The starting design was an antibody Fv directed against a putative pterin-4-alpha-carbinolamine dehydratase from Microlunatus, and it sat on this target through its three heavy-chain CDR loops. Every structure and outcome described here was computed rather than measured.

Target sequence: MPRLLTSEDVAVQLRDLPGWAYADDRLVREVQLATFAAALDLVVAVGGEAEEMNHHPDVDLRYDRVRFALWTHVAGGVTQYDVELAHRISALLP

Starting design: VH: QITLKESGPTLVKPTQTLTLTCTFSGFSKKYDNMNASWIRQPPGKALEWLASIDMFDDKDNNPSLKSRLTVTKDTSKNQVVLTMTNMDPVDTATYYCARMMLTLDDWMLIDIWGQGTLVTVSS VL: DIQMTQSPSSLSTSVGDRVTITCRASQDISNELAWYQQKPGKAPKLLIYAASTLQSGVASRFSGSGSGTDFTFTISSLQPEDVATYFCQQYEGFPWTFGQGTKLEIK

Predicted structure:
Amino acid sequence: MPRLLTSEDVAVQLRDLPGWAYADDRLVREVQLATFAAALDLVVAVGGEAEEMNHHPDVDLRYDRVRFALWTHVAGGVTQYDVELAHRISALLP
Amino acid sequence: QITLKESGPTLVKPTQTLTLTCTFSGFSKKYDNMNASWIRQPPGKALEWLASIDMFDDKDNNPSLKSRLTVTKDTSKNQVVLTMTNMDPVDTATYYCARMMLTLDDWMLIDIWGQGTLVTVSS
Amino acid sequence: DIQMTQSPSSLSTSVGDRVTITCRASQDISNELAWYQQKPGKAPKLLIYAASTLQSGVASRFSGSGSGTDFTFTISSLQPEDVATYFCQQYEGFPWTFGQGTKLEIK
């Protein structure tokens, strides 16, 4: 079972994750893209990374905005798997 | 298709240290998701989990053997290494490496096994 | 440690028969149970996880059920290629523990 990070651990990890926030035991990022098509393309690219890890974000797509929320269900919060997925998502952002 | 292969000595004398290497192969690009376990099966007995290491180097050892076990990982070589000290004839077993993967519920479980290697401990 | 008790230890039956293997955990493991198939001289293969979820690429004649402490693995219609040893494993907690296995043979 993945280890739950403390809020202090998450704060340290967030130093290297600009644009991400810790809220409600989740890592959260909202991104606005130029068009709906660009937002949809981002969701598909993020889906590819999630499939490679077999670890998946909550995704909310509204027009040209996408919100990602990352957490590990069995741990009830944020683990290193969420932090890694956040890094992979960040690498896909324009 | 990702495959795992164990390598190392097949015969070890009592008190010696066993070192086994598990090599991951079957991928076309750098593999960043190395999560592995070592499991053994003594002849005629149940499988016994030994140790695990995840992609972040988080480690777990079977408490009954923990002082004897070291697991390390070299992602540049796609290898996981088990070291087991002070071998005894009762440690004679087939040793397996295995890949762990998250389930859709985010549990970690074994989904791919190596072929195994028989290690005999005798004088 | 969570002990896994598997039954029977061996079973001989005919092609087309229904096969049932049971596994009991010494404490509640919810549904964190897997079933593996190991053919002679081969690596074990994951068939079922989360007690009842079929692994991708696994034939639909294999199924699992149960939760808590009592679990059942079923082959609905035995095929010749199903000759193997079958193991349950709990992954609810470390140390991970396995049943002793059930050797399945065809009469």

Residues are numbered sequentially along each chain, not by an antibody scheme. Target Tyr81, on a helix, lay at the centre of the site. Heavy-chain Asn35 and Asp54 hydrogen-bonded to it, while heavy-chain Met55, Phe56, Leu102 and Met108 packed around it. Heavy-chain Asp106 hydrogen-bonded to target His55 and His73, and heavy-chain Asp58 formed a salt bridge with target Arg3.

## Mutant 1: heavy-chain 59

Arginine in place of heavy-chain Lys59, in CDR-H2, was predicted to be harmless but no better. Both residues hydrogen-bonded to target Arg3 through their backbone, which probably explains why one positive side chain served as well as the other. The starting design remained the running best.

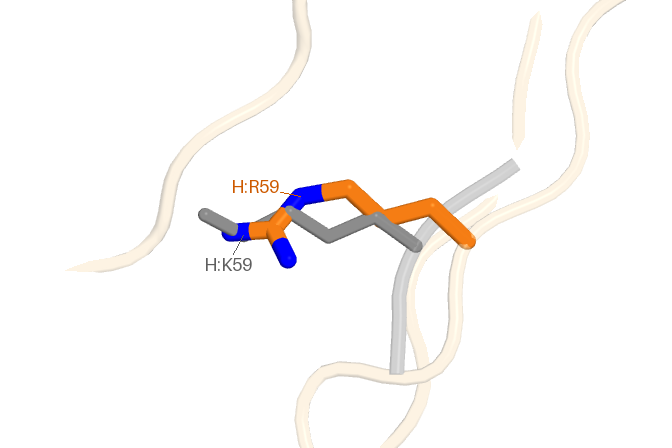
Arginine (orange) in place of heavy-chain Lys59 (gray), with no target residue (blue in other close-ups) near enough to be drawn. The close-ups each come from a single predicted structure, whose polar contacts are dashed; the text goes by what most predictions agree on, which may be fewer bonds.

## Mutant 2: heavy-chain 56 and 104

With tyrosine in place of heavy-chain Phe56 in CDR-H2 and phenylalanine in place of heavy-chain Leu104 in CDR-H3, predicted affinity fell. Phe56 had rested against target Gln80, Tyr81 and Glu84, and the tyrosine lost Glu84. Position 104 stayed at the fringe, near target His56. New contacts elsewhere, with target Glu52 and Met1, did not compensate. This mutant alone could not show which substitution was responsible, and neither was kept.

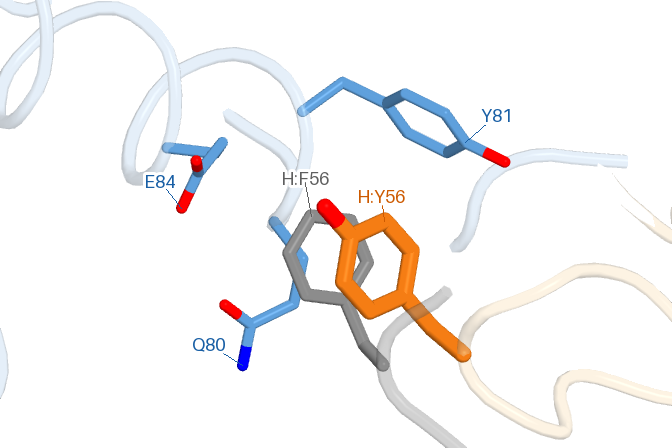
Tyrosine in place of heavy-chain Phe56, with target Gln80, Tyr81 and Glu84.

## Mutant 3: heavy-chain 105

Isoleucine in place of heavy-chain Asp105, in CDR-H3, left the modelled interaction about as strong as before. Either residue only grazed target His73 and Val74, so neither the charge nor the added hydrophobic surface seemed to matter much. Aspartate stayed.

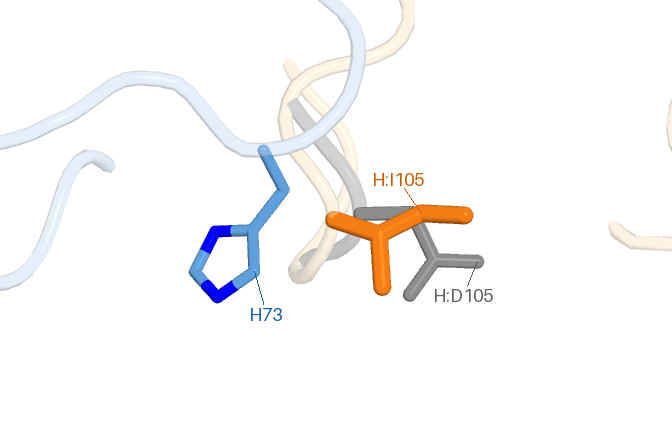
Isoleucine in place of heavy-chain Asp105, with target His73.

## Mutant 4: heavy-chain 102

Tyrosine in place of heavy-chain Leu102, in CDR-H3, was predicted to be very harmful. Leucine had nestled among target Pro2, His55 and Tyr81, with its backbone hydrogen-bonded to target Asn54. The mutant could not be placed reliably on the target and was dropped. A long, rigid ring may not fit a space that suited a compact aliphatic group.

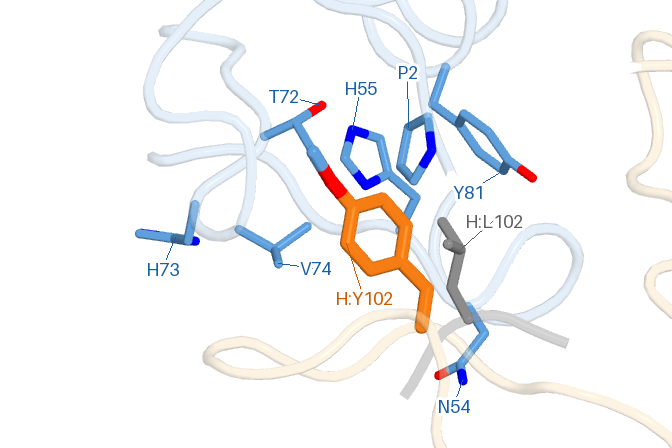
Tyrosine in place of heavy-chain Leu102, with target residues including Pro2, Asn54, His55 and Tyr81.

## Mutant 5: heavy-chain 102

Histidine in place of heavy-chain Leu102 made predicted affinity fall steeply. Again there was no trustworthy binding geometry to inspect. Histidine is smaller than tyrosine, so size alone seemed an incomplete explanation: the space between target Pro2, His55 and Tyr81 may disfavor flat rings bearing polar groups. Leucine was retained.

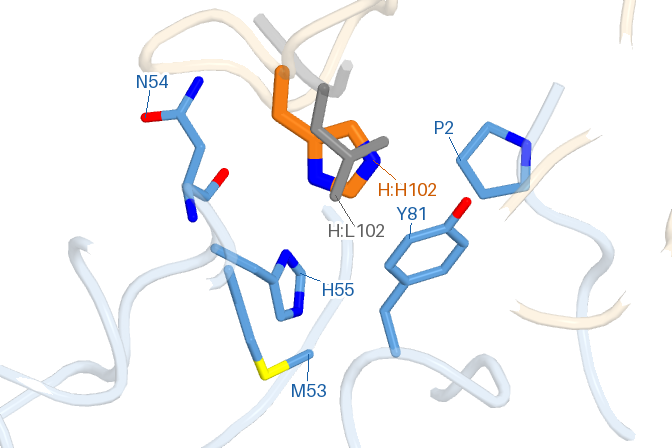
Histidine in place of heavy-chain Leu102, with target Pro2, Met53, Asn54, His55 and Tyr81.

## Mutant 6: heavy-chain 59 and 103

A mutant with phenylalanine in place of heavy-chain Lys59 and serine in place of heavy-chain Thr103, in CDR-H3, underperformed in silico. Lys59 had met target Arg3 through its backbone, and Thr103 had only brushed target Asn54. These contacts did not explain the loss, and the mutant's position on the target was too uncertain to offer clues. Both substitutions were set aside.

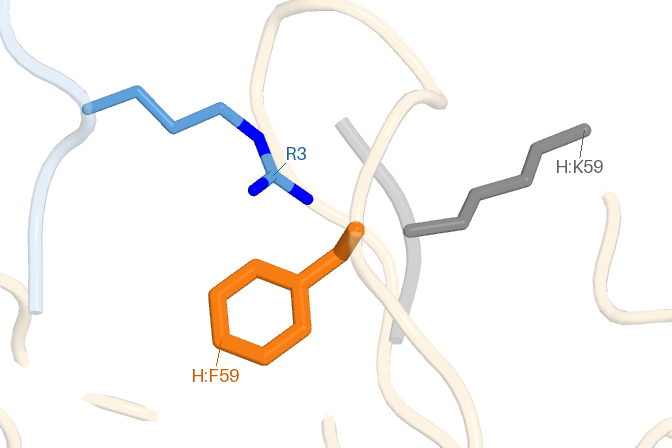
Phenylalanine in place of heavy-chain Lys59, laid onto the earlier design's pose, with target Arg3.

## Mutant 7: heavy-chain 104 and 108

Phenylalanine in place of heavy-chain Leu104 and leucine in place of heavy-chain Met108, both in CDR-H3, were together expected neither to help nor to hurt. Position 104 remained marginal, near target Asn54 and His56. Met108 had packed against target Tyr81, whereas leucine only skimmed that ring and target Met1 and Pro2. The looser contact appeared tolerable in this pairing, but the running best did not change.

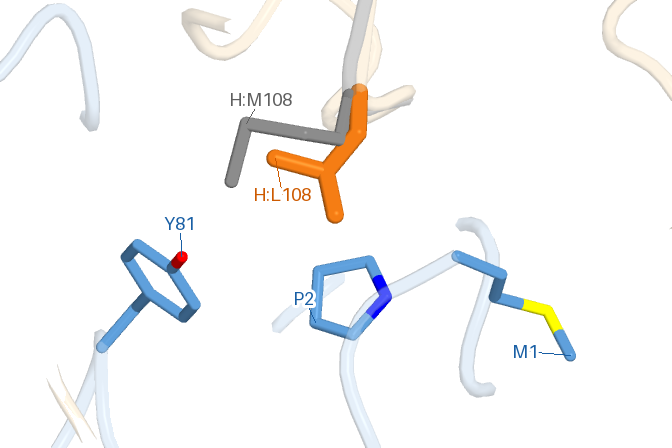
Leucine in place of heavy-chain Met108, with target Met1, Pro2 and Tyr81.

## Mutant 8: heavy-chain 56

With tyrosine in place of heavy-chain Phe56 as the only substitution, the modelled interaction got weaker. As in mutant 2, the ring kept target Gln80 and Tyr81 but lost Glu84, so this change could account for that earlier decline. Tyrosine adds only a hydroxyl, which may be hard to accommodate or costly to strip of water against this helix. Phenylalanine stayed.

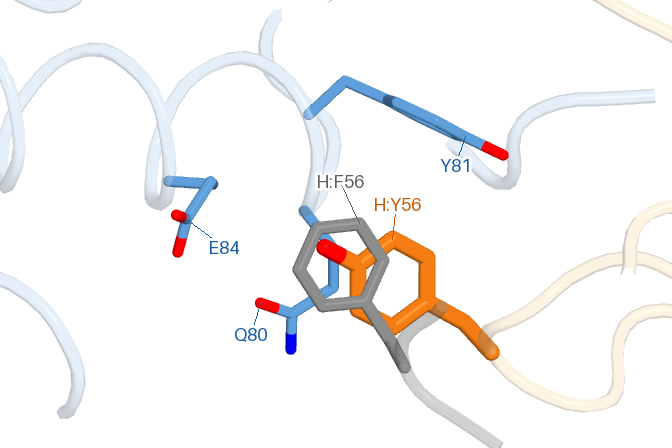
Tyrosine in place of heavy-chain Phe56, beside target Gln80, Tyr81 and Glu84.

## Mutant 9: heavy-chain 35 and 107

With glutamine in place of heavy-chain Asn35 in CDR-H1 and phenylalanine in place of heavy-chain Trp107 in CDR-H3, predicted affinity rose. Glutamine, longer by one methylene, kept the hydrogen bond to target Tyr81 and also packed against it, while heavy-chain Asp54 lost its own bond to that residue. The smaller ring at 107 held on to target Val74 but let go of Met1. A closer fit around Tyr81 was a plausible cause, although neither substitution was tested alone. Both entered the running best.

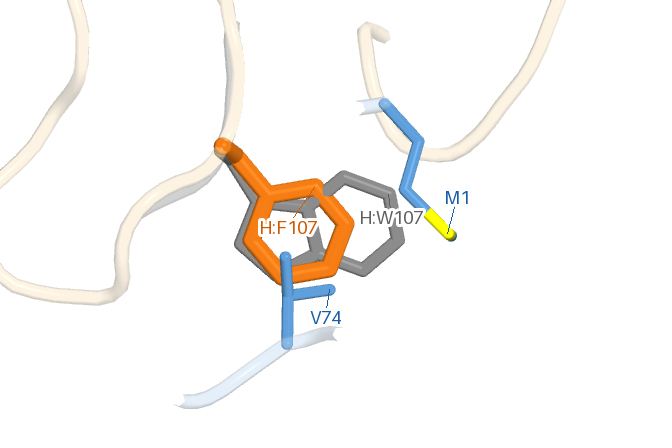
Phenylalanine in place of heavy-chain Trp107, with target Met1 and Val74.

## Mutant 10: light-chain 94

Methionine in place of light-chain Phe94, in CDR-L3, performed on a par with the running best in silico. The flexible side chain settled against target Met1, which phenylalanine had hardly reached. An added contact thus brought no clear predicted gain, and the substitution was not carried forward.

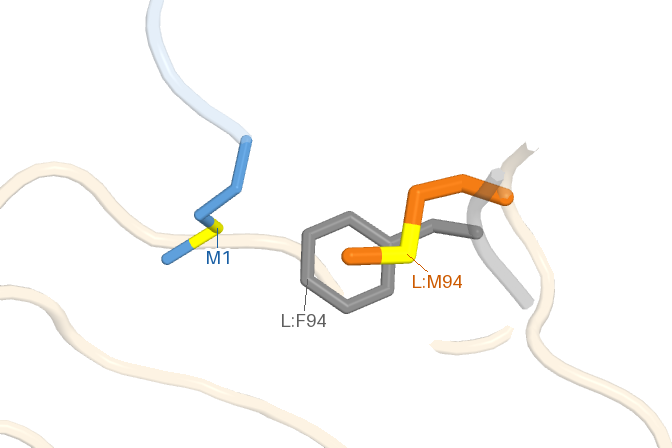
Methionine in place of light-chain Phe94, with target Met1.

## Mutant 11: heavy-chain 54

Lysine in place of heavy-chain Asp54, in CDR-H2, was expected to hurt severely. In the running best, aspartate made only glancing contact with target Tyr81, too little to explain such a loss, and the mutant gave no dependable complex. A longer side chain of opposite charge might have disturbed the neighbors enclosing Tyr81. Aspartate was kept.

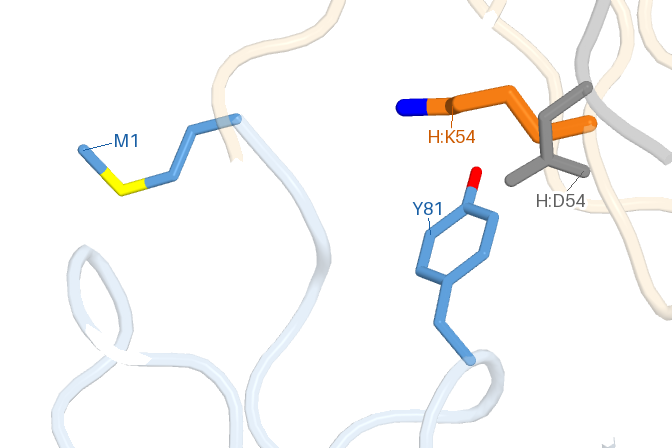
Lysine in place of heavy-chain Asp54, with target Met1 and Tyr81.

## Mutant 12: heavy-chain 54

Proline in place of heavy-chain Asp54 made the modelled interaction far weaker. No convincing placement emerged, and the mutant was discarded. Proline restricts the backbone and lacks an amide hydrogen. Since two such different replacements fared poorly, aspartate may help shape the loop that presents heavy-chain Met55 and Phe56 to the target.

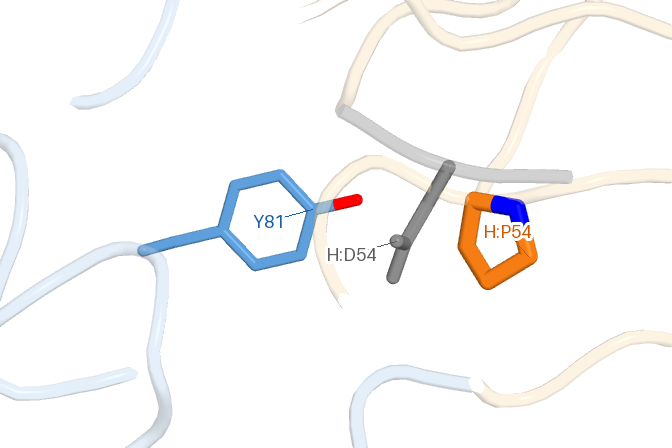
Proline in place of heavy-chain Asp54, with target Tyr81.

## Mutant 13: heavy-chain 35 and 56

Histidine in place of heavy-chain Gln35, combined with tyrosine in place of heavy-chain Phe56, underperformed by a wide margin in silico. Histidine lay against target Tyr81 without glutamine's hydrogen bond, and the tyrosine again lost target Glu84. Among other shifts, heavy-chain Asp54 regained its bond to Tyr81, while heavy-chain Met101 and Met108 lost their packing against target Asn54 and Tyr81, respectively. Tyrosine had already been unfavorable alone, and histidine may have deepened the loss. Neither was adopted.

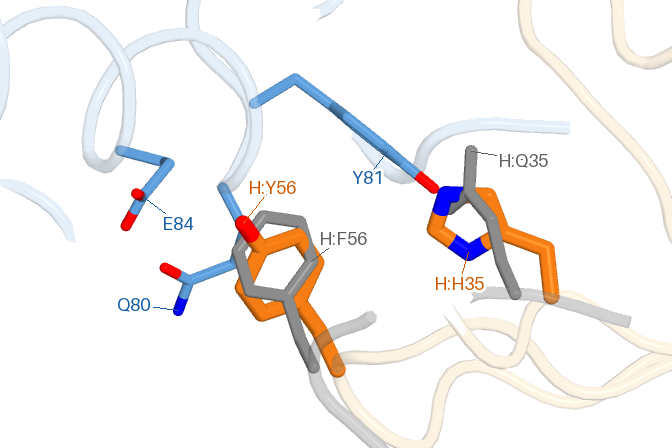
Histidine and tyrosine in place of heavy-chain Gln35 and Phe56, with target Gln80, Tyr81 and Glu84.

## Mutant 14: heavy-chain 101

Isoleucine in place of heavy-chain Met101, in CDR-H3, was predicted to be helpful. Both side chains packed against target Asn54. Heavy-chain Asn33 gained a hydrogen bond to the backbone of target Glu52, but other contacts disappeared, including a salt bridge from heavy-chain Lys30 to target Glu49 and the backbone bond from heavy-chain Leu102 to target Asn54. The contacts therefore gave no clear explanation, though a beta-branched residue might steady the loop. This mutant became the running best.

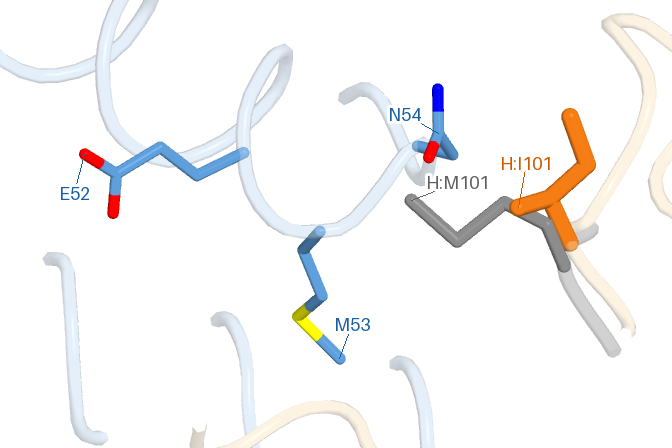
Isoleucine in place of heavy-chain Met101, with target Glu52, Met53 and Asn54.

## Mutant 15: light-chain 96

Phenylalanine in place of light-chain Trp96, in CDR-L3, outperformed the running best in silico. Tryptophan had made no consistent contact with the target, whereas phenylalanine lay against target Met1, and heavy-chain Met108 gained packing against target Pro2. The smaller ring may have left room for the target's N-terminus to settle between the two chains. The substitution was kept.

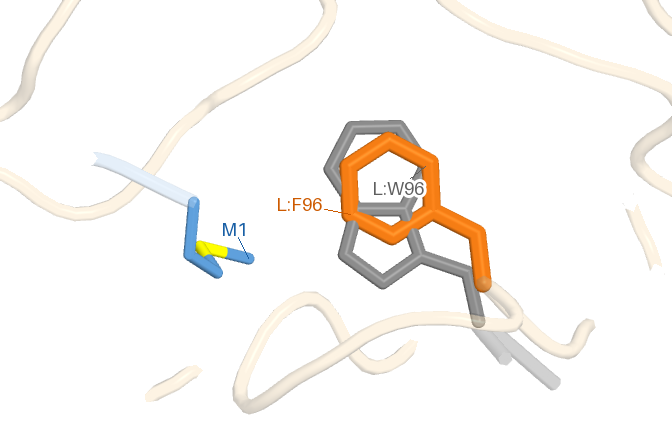
Phenylalanine in place of light-chain Trp96, with target Met1.

## The overall best and what the target wanted

Mutant 15 was the overall best, carrying heavy-chain Gln35, Ile101 and Phe107 together with light-chain Phe96. It far outperformed the starting design in silico, and its interface was predicted with confidence.

Final design: VH: QITLKESGPTLVKPTQTLTLTCTFSGFSKKYDNMQASWIRQPPGKALEWLASIDMFDDKDNNPSLKSRLTVTKDTSKNQVVLTMTNMDPVDTATYYCARMILTLDDFMLIDIWGQGTLVTVSS VL: DIQMTQSPSSLSTSVGDRVTITCRASQDISNELAWYQQKPGKAPKLLIYAASTLQSGVASRFSGSGSGTDFTFTISSLQPEDVATYFCQQYEGFPFTFGQGTKLEIK

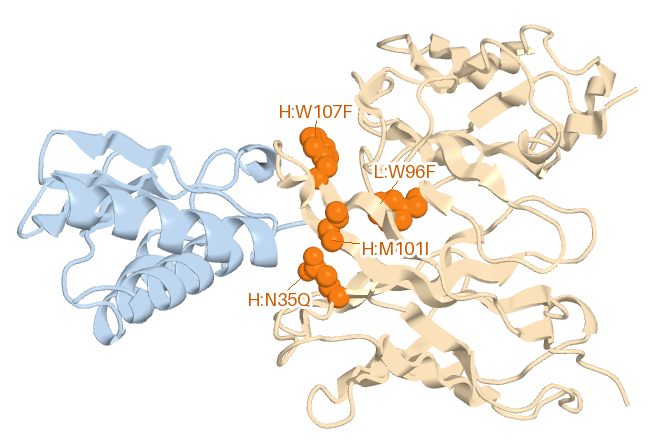
The whole final complex, with the target pale blue, the binder pale orange and the side chains that differ from the start as orange spheres.

The predictions favored a largely nonpolar enclosure for target Tyr81, built from heavy-chain Met55, Phe56, Leu102 and Met108, with a hydrogen-bonding amide at heavy-chain 35. Glutamine there was favored jointly with phenylalanine at heavy-chain 107, against target Val74. The models also preferred a branched aliphatic residue at heavy-chain 101, beside target Asn54, and the smaller aromatic ring at light-chain 96, beside target Met1.

Polar contacts completed the final interface: heavy-chain Asp106 with target His55 and His73, heavy-chain Asp58 and Asp60 with target Arg3, and heavy-chain Lys29 and Asn33 with target Glu52. These positions were never varied, so their importance was untested.

The predictions argued against tyrosine at heavy-chain 56, tyrosine or histidine at heavy-chain 102, and lysine or proline at heavy-chain 54, where aspartate was favored despite little direct contact. The single substitutions at heavy-chain 59 and 105 and light-chain 94 made little predicted difference. Above all, the models favored keeping close-fitting nonpolar side chains around target Tyr81.